# Side-chain replacements in a nanobody against a YlxR family protein

The target was the YlxR family protein from *Schaalia canis*.

Target sequence: MKNPSTSLAEQGEGEGDAEGHPRVAPQRTCAGCGGKASRNTLIRVVANADLHLVVDSQRALPGRGAWVHPAPECVAGAQQRRALPRLLKLPGAAPVPSEEFWRELALAALSEAPTASTHE

Starting nanobody, numbered sequentially along the chain: QVQLAESGGGLVQPGGSLRLSCSASGGNFDFPLMGWYRQAPGKQRELVASILDVGVVITNYADSVKGRFTISRDNVEKRVYLEMNNLKPEDTAVYYCNAVEGFKTYWGQGTQVTVSS

Computed backbone of the complex, before any changes:
Amino acid sequence: MKNPSTSLAEQGEGEGDAEGHPRVAPQRTCAGCGGKASRNTLIRVVANADLHLVVDSQRALPGRGAWVHPAPECVAGAQQRRALPRLLKLPGAAPVPSEEFWRELALAALSEAPTASTHE
Amino acid sequence: QVQLAESGGGLVQPGGSLRLSCSASGGNFDFPLMGWYRQAPGKQRELVASILDVGVVITNYADSVKGRFTISRDNVEKRVYLEMNNLKPEDTAVYYCNAVEGFKTYWGQGTQVTVSS
């Protein structure tokens, strides 16, 4: 019928349903450890209009995303490597990520971590 | 080279208390993430508590120790602590300090905690 529009967009923007990939969601690289995982298992971080970082817990905010495993080690790695501003391609004049942002990210990582990891 | 050393373990009666200390030497004490793990005979090493300091301090605890154990750190003295209260026989294990920097993980040699009458 009408199929002209979507071939370009389906690669990156059409959304998450890559044809050659039978898995549920596209793979993303964790800013903390560098490992790849399904984006559904990662915490999304974006920059707002003022270039402050925010945790996008519902994966609904517009813009480029960066991704972090829900694990303290990956939050610490992302902070220590200063990976989030780089992956979000923020200009050098952008604000340093705030203490409130790091608190939100750390709390999100703790609340989303599988409880089975602490089960004996 | 970074070296971690645990101390404060020992034998204690059920219901008792111990305070573990972990000191770091041989480098800068600039670890955003430090923690305590434990391993009982025949079991896998498990997380007990972690402390993340990235301009704010966030702690995390295993469910089995919540309300009884408290992790803290002292960046001036270059130490991390585990205050253990209301100890139970199930807490018997070798306790290990760890520290994480840039995806490298450093471990201490461990300190034995035994909870027995």
């Amino acid at each position: 019928m009408k199929n002209p529009s979507t071939s370009l967009a389906e690669q990156g923007e059409g959304e998450g349903d890559a044809e050659g990939h039978p898995r549920v969601a596209p793979q993303r690289t964790c800013a903390g450890c560098g490992g790849k995982a399904s984006r559904n298992t990662l915490i999304r971080v974006v920059a707002n209009a003022d270039l402050h970082l925010v945790v996008d817990s519902q994966r609904a905010l517009p813009g480029r995303g960066a991704w972090v495993h829900p694990a303290p080690e990956c939050v610490a790695g992302a902070q220590q490597r200063r990976a989030l501003p780089r992956l979000l391609k923020l200009p050098g004049a952008a604000p340093v990520p705030s203490e409130e942002f790091w608190r939100e990210l750390a709390l999100a990582a703790l609340s989303e971590a599988p409880t089975a990891s602490t089960h004996e | 080279q970074v070296q971690l050393a645990e101390s404060g373990g020992g034998l204690v009666q059920p219901g008792g208390s111990l305070r573990l200390s972990c000191s770091a030497s041989g480098g800068n004490f600039d670890f955003p993430l430090m923690g305590w793990y434990r391993q009982a005979p025949g079991k896998q090493r498990e997380l007990v508590a972690s402390i993340l300091d990235v301009g704010v301090v966030i702690t995390n605890y295993a469910d089995s120790v919540k309300g009884r154990f408290t992790i803290s750190r002292d960046n001036v003295e270059k130490r991390v602590y585990l205050e253990m209260n209301n100890l139970k026989p199930e807490d018997t294990a070798v306790y290990y300090c760890n520290a994480v920097e840039g995806f490298k993980t450093y471990w201490g040699q461990g300190t034995q905690v035994t909870v027995s009458s």

All structures and outcomes described here were computed predictions, not experimental measurements.

## Round 1: G55L/G102R

Two nanobody glycines, G55 in CDR2 and G102 in CDR3, became leucine and arginine. Neither had assignable contacts, because the starting design had no reliable position on the target. On the matter of G55L/G102R, predicted binding suffered. The variant's position was also uncertain, and the starting sequence remained the working design.

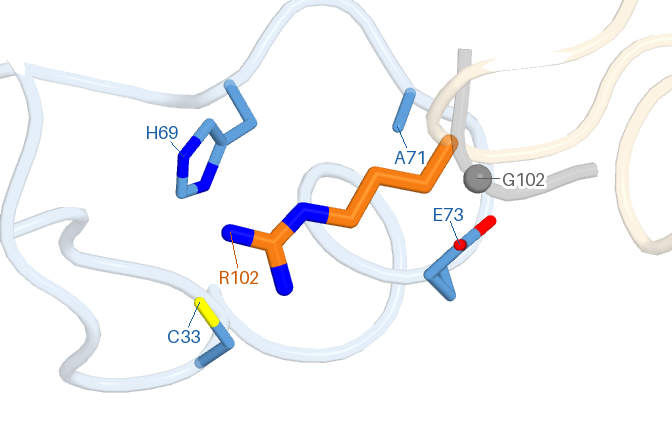
G102R near target C33, H69, A71 and E73, with the old binder overlaid on the new pose (old side chain gray, new orange, target residues blue). Only one of the repeated predictions is pictured each time, with dashes for its possible hydrogen bonds; the description keeps to bonds found in a majority of the models.

## Round 2: G55Y

Binder G55, with no established partner, was changed alone to tyrosine. For G55Y, computed binding to the target was lower, and glycine stayed. No dependable contacts emerged, though the loop may have needed glycine's backbone freedom.

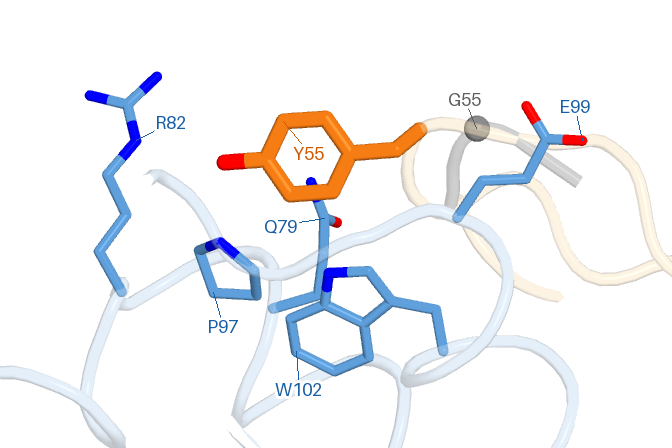
G55Y with target Q79, R82, E99 and W102.

## Round 3: V56A/I58R

In CDR2, V56 was shortened to alanine and I58 became a charged arginine. Their original contacts were unknown. Once both replacements were made, the nanobody was predicted to bind more loosely, and they were dropped. Losing hydrophobic surface may have mattered, but the model was too uncertain to tell.

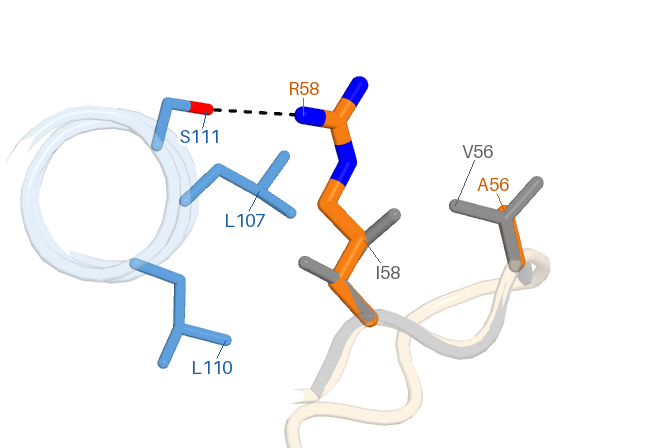
V56A/I58R with target L107, L110 and S111, the old binder overlaid on the new pose.

## Round 4: L52I/G55R

Binder L52 became its isomer isoleucine, and G55 became arginine, at CDR2 sites with no defined partners. With this pair, modelled binding suffered, so neither was kept. No trustworthy interface was available to explain the result.

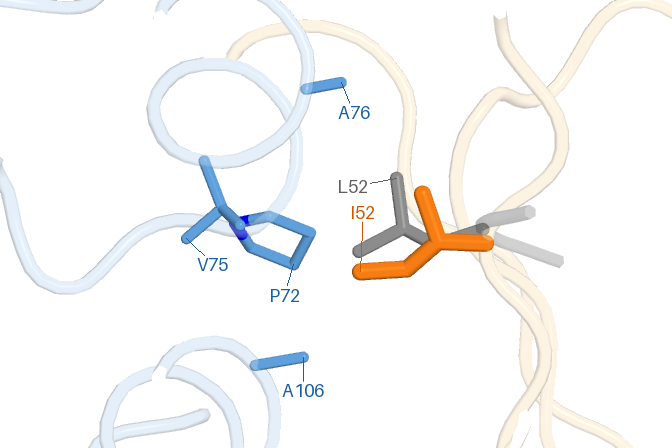
L52I with target P72, V75, A76 and A106.

## Round 5: L33M/T59V

Flexible methionine replaced L33 in CDR1, and valine removed the hydroxyl of T59 in CDR2. The old residues' contacts were unresolved. For L33M/T59V, predicted binding was lower, and the pair was discarded. The nanobody's placement stayed doubtful, leaving the cause open.

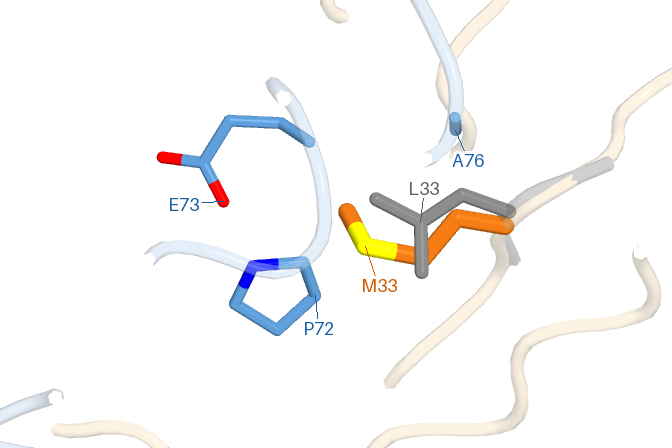
L33M with target P72, E73 and A76.

## Round 6: V54T/I58L

In CDR2, V54 became the more polar threonine and I58 became leucine, again without known starting contacts. Once altered, the binder was expected to hold the target more loosely. The unsettled model offered no reason, and the working design stood.

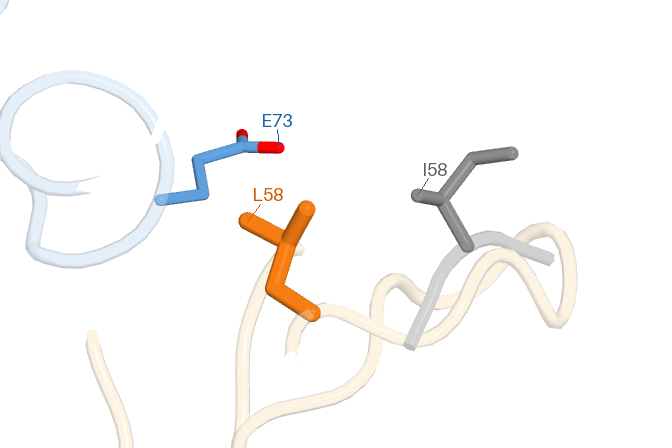
I58L with target E73, the old binder overlaid on the new pose.

## Round 7: L33R/G102R

Arginines replaced binder L33 and G102, whose partners were undetermined, adding positive charge to CDR1 and CDR3. On the matter of L33R/G102R, computed binding suffered. Both were set aside, with no reliable contacts to separate their effects.

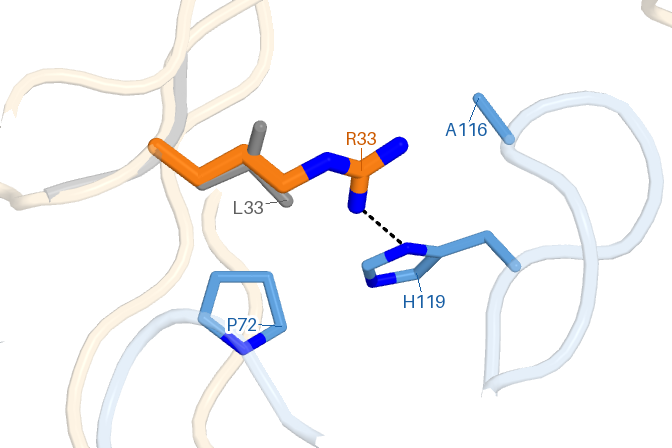
L33R with target P72, A116 and H119, the old binder overlaid on the new pose.

## Round 8: L33K/S50R

Lysine replaced L33 in CDR1 and arginine replaced S50 in CDR2, neither of which had an identifiable partner. For this pair, modelled binding was lower, and it was not retained. The complex remained uncertain, although every variant lacking L33 had fared worse, a tentative sign that leucine suited the site.

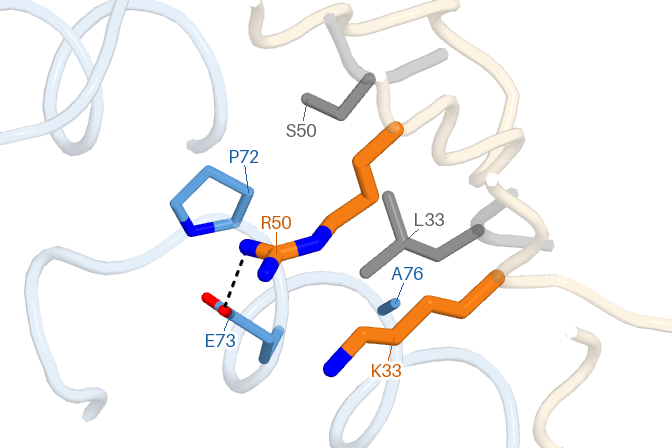
L33K/S50R with target P72, E73 and A76.

## Round 9: V100F

In CDR3, V100, which had no assignable contacts, became phenylalanine. Once V100F was made, the nanobody was predicted to bind far more tightly, and this variant became the working design. It took a well-defined position, with F100 against E73 on a target helix. The larger ring probably supplied packing that valine could not, helping to seat the loops.

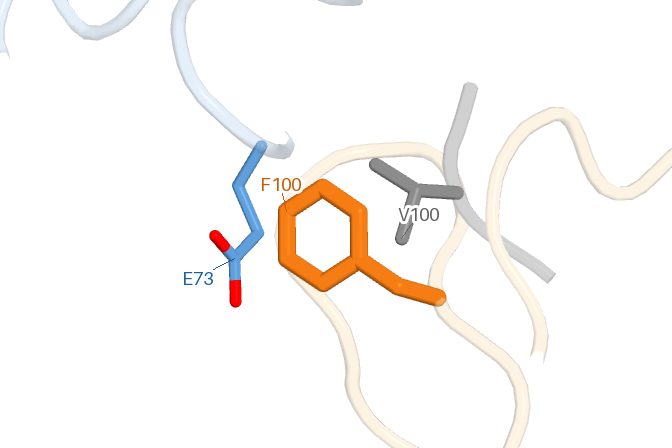
V100F with target E73.

## Round 10: F100D

Binder F100, resting against target E73, became aspartate. On the matter of F100D, predicted binding suffered, and phenylalanine stayed.

D100 still touched E73, plausibly at the cost of repulsion between like charges. Binder L52 moved from target P72 to A76, while binder V54 lost its contact with A76 and its backbone hydrogen bond to target Q79.

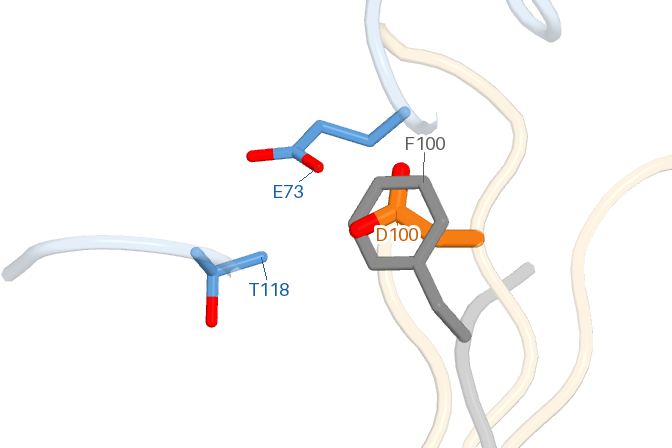
F100D with target E73 and T118.

## Round 11: I58W

Tryptophan replaced I58 in CDR2, which lay against the helical target residues R103 and A106. For I58W, computed binding was far lower, so isoleucine was retained. The nanobody could no longer be placed reliably, suggesting that the bulky indole did not fit there.

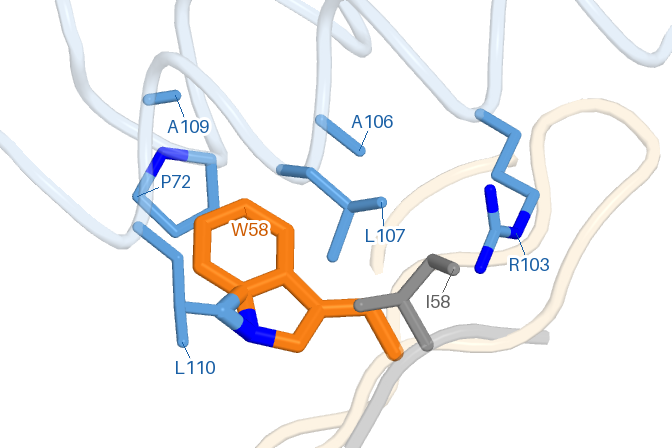
I58W with target R103, A106, L107 and L110.

## Round 12: V57T/G102D

Binder V57, which only grazed target R103, became threonine, and binder G102, which had no lasting contact, became aspartate. Once both were introduced, the nanobody was expected to bind more tightly, and they entered the working design.

D102 formed a salt bridge with target R81 and a backbone hydrogen bond to target Q80. Neighbouring binder F103 gained contacts with target E73 and G77, whereas T57 had no consistent partner. Charge pairing was the likeliest explanation, but neither replacement was tested alone.

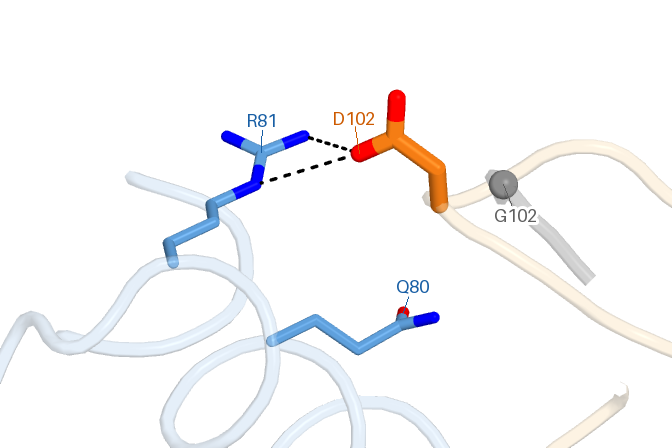
G102D with target Q80 and R81.

## Round 13: L52V

In CDR2, L52 sat against target P72 and V75 and was shortened to valine. With L52V, modelled binding suffered greatly, and leucine was kept. The complex lost its defined arrangement, perhaps because valine could not reach this hydrophobic patch.

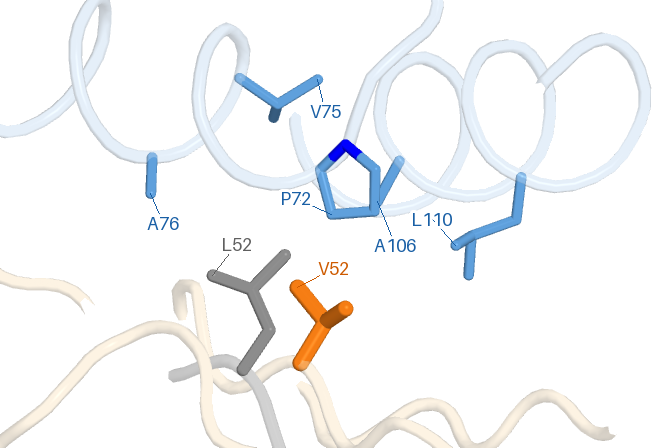
L52V with target P72, V75, A76 and A106.

## Round 14: V54I/T105N

Isoleucine replaced V54 in CDR2, and asparagine replaced T105 in CDR3. V54 had touched target A76, Q79 and W102, with a backbone hydrogen bond to Q79, while T105 had no stable partner. For V54I/T105N, predicted binding was higher, and both were carried forward.

I54 met the same residues without the hydrogen bond, and N105 made no persistent contact. The extra carbon of isoleucine may have filled the site better, although an indirect contribution from N105 could not be excluded.

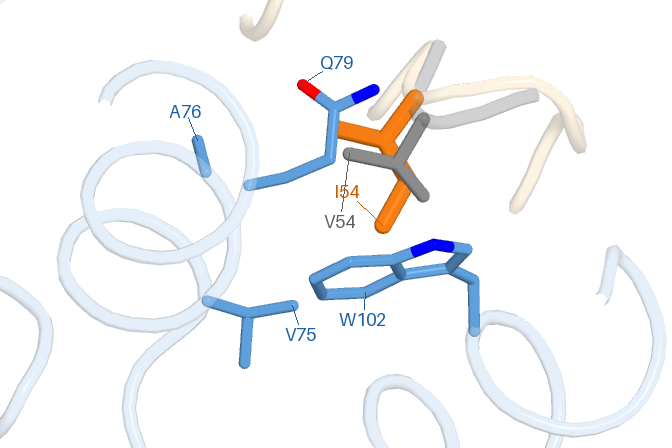
V54I with target V75, A76, Q79 and W102.

## Round 15: G55H/D102L

Binder G55, which brushed target E99, became histidine, and binder D102, paired with target R81, became leucine. Once so changed, the nanobody was predicted to bind more loosely, and the working design stood.

H55 hydrogen-bonded to target Q79 and lay against it and target W102. L102 touched target Q80 and made a backbone hydrogen bond to it. These gains apparently failed to offset losing the salt bridge, glycine's flexibility, or both.

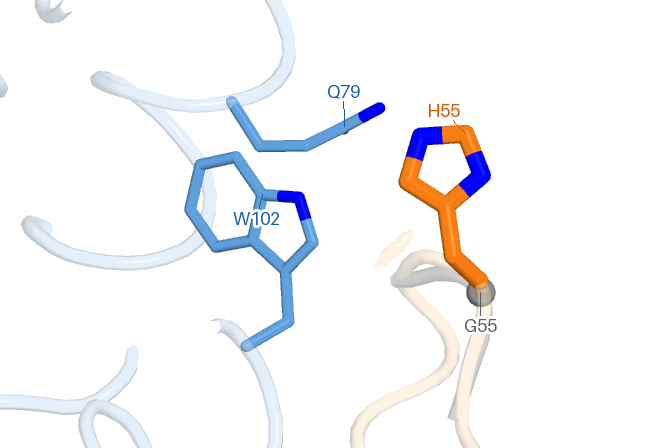
G55H with target Q79 and W102.

## Round 16: I54L/F103V

Leucine replaced binder I54, which met target A76, Q79 and W102. Valine replaced F103 in CDR3, whose ring spanned target loop residues G32 and C33 and helical E73, C74, G77 and R81. On the matter of I54L/F103V, computed binding suffered severely, and both were rejected.

The nanobody shifted, V103 held no lasting contact, and binder V56 left target W102. L54 touched Q79 and W102 and regained the backbone hydrogen bond to Q79, but lost A76. Removing the broad aromatic contact probably mattered, though the two effects were not separated.

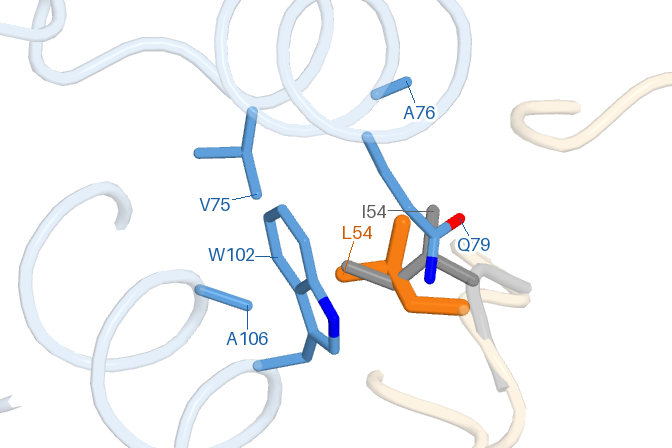
I54L with target V75, A76, Q79 and W102.

## Round 17: P32V

In CDR1, P32 rested on target A76 and became valine. For P32V, predicted binding was far lower, and proline stayed.

V32 reached target Q80 as well as A76, yet binder I54, V56 and F103 lost their respective contacts with target A76, W102 and C74. Proline's rigid ring may have maintained a shape that let all three loops fit together.

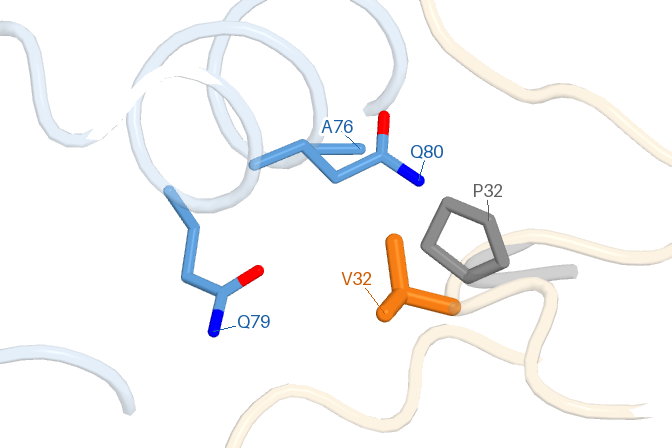
P32V with target A76, Q79 and Q80.

## The resulting design

The best design carried V54I/V57T/V100F/G102D/T105N. It was predicted to bind far better than the starting nanobody, through a confidently modelled interface.

Final sequence: QVQLAESGGGLVQPGGSLRLSCSASGGNFDFPLMGWYRQAPGKQRELVASILDIGVTITNYADSVKGRFTISRDNVEKRVYLEMNNLKPEDTAVYYCNAFEDFKNYWGQGTQVTVSS

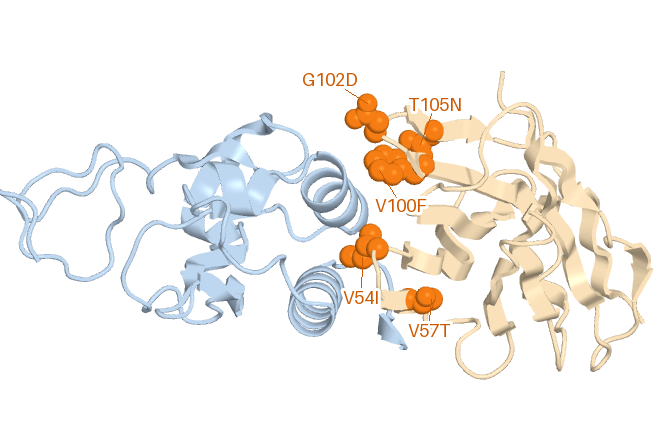
The final complex, with the target pale blue, the binder pale orange and the side chains that differ from the start as orange spheres.

## What the target wanted from a binder

The predictions favored mostly hydrophobic coverage of the target's helices. In CDR3, they favored aromatic F100 against target E73, the only gain traced to a single replacement. Aromatic F103 between the target's loop and helix, and acidic D102 opposite target R81, were supported by paired replacements.

In CDR2, the favored side chains were aliphatic and closely sized: leucine at 52, isoleucine at 54 against target A76, Q79 and W102, valine at 56 against target E99, W102 and R103, and isoleucine at 58 against target R103 and L107. Binder P32 on target A76, binder L33 on target P72 and E73, and the untested framework residue N60 on target L110 completed the interface.

The predictions disfavored replacing binder P32 with valine, shortening L52, enlarging I58 to tryptophan and placing aspartate at 100. Every variant that replaced binder G55 or L33 also fared worse. New contacts alone were a poor guide, since variants that gained them while giving up existing packing or the salt bridge were predicted to bind less well.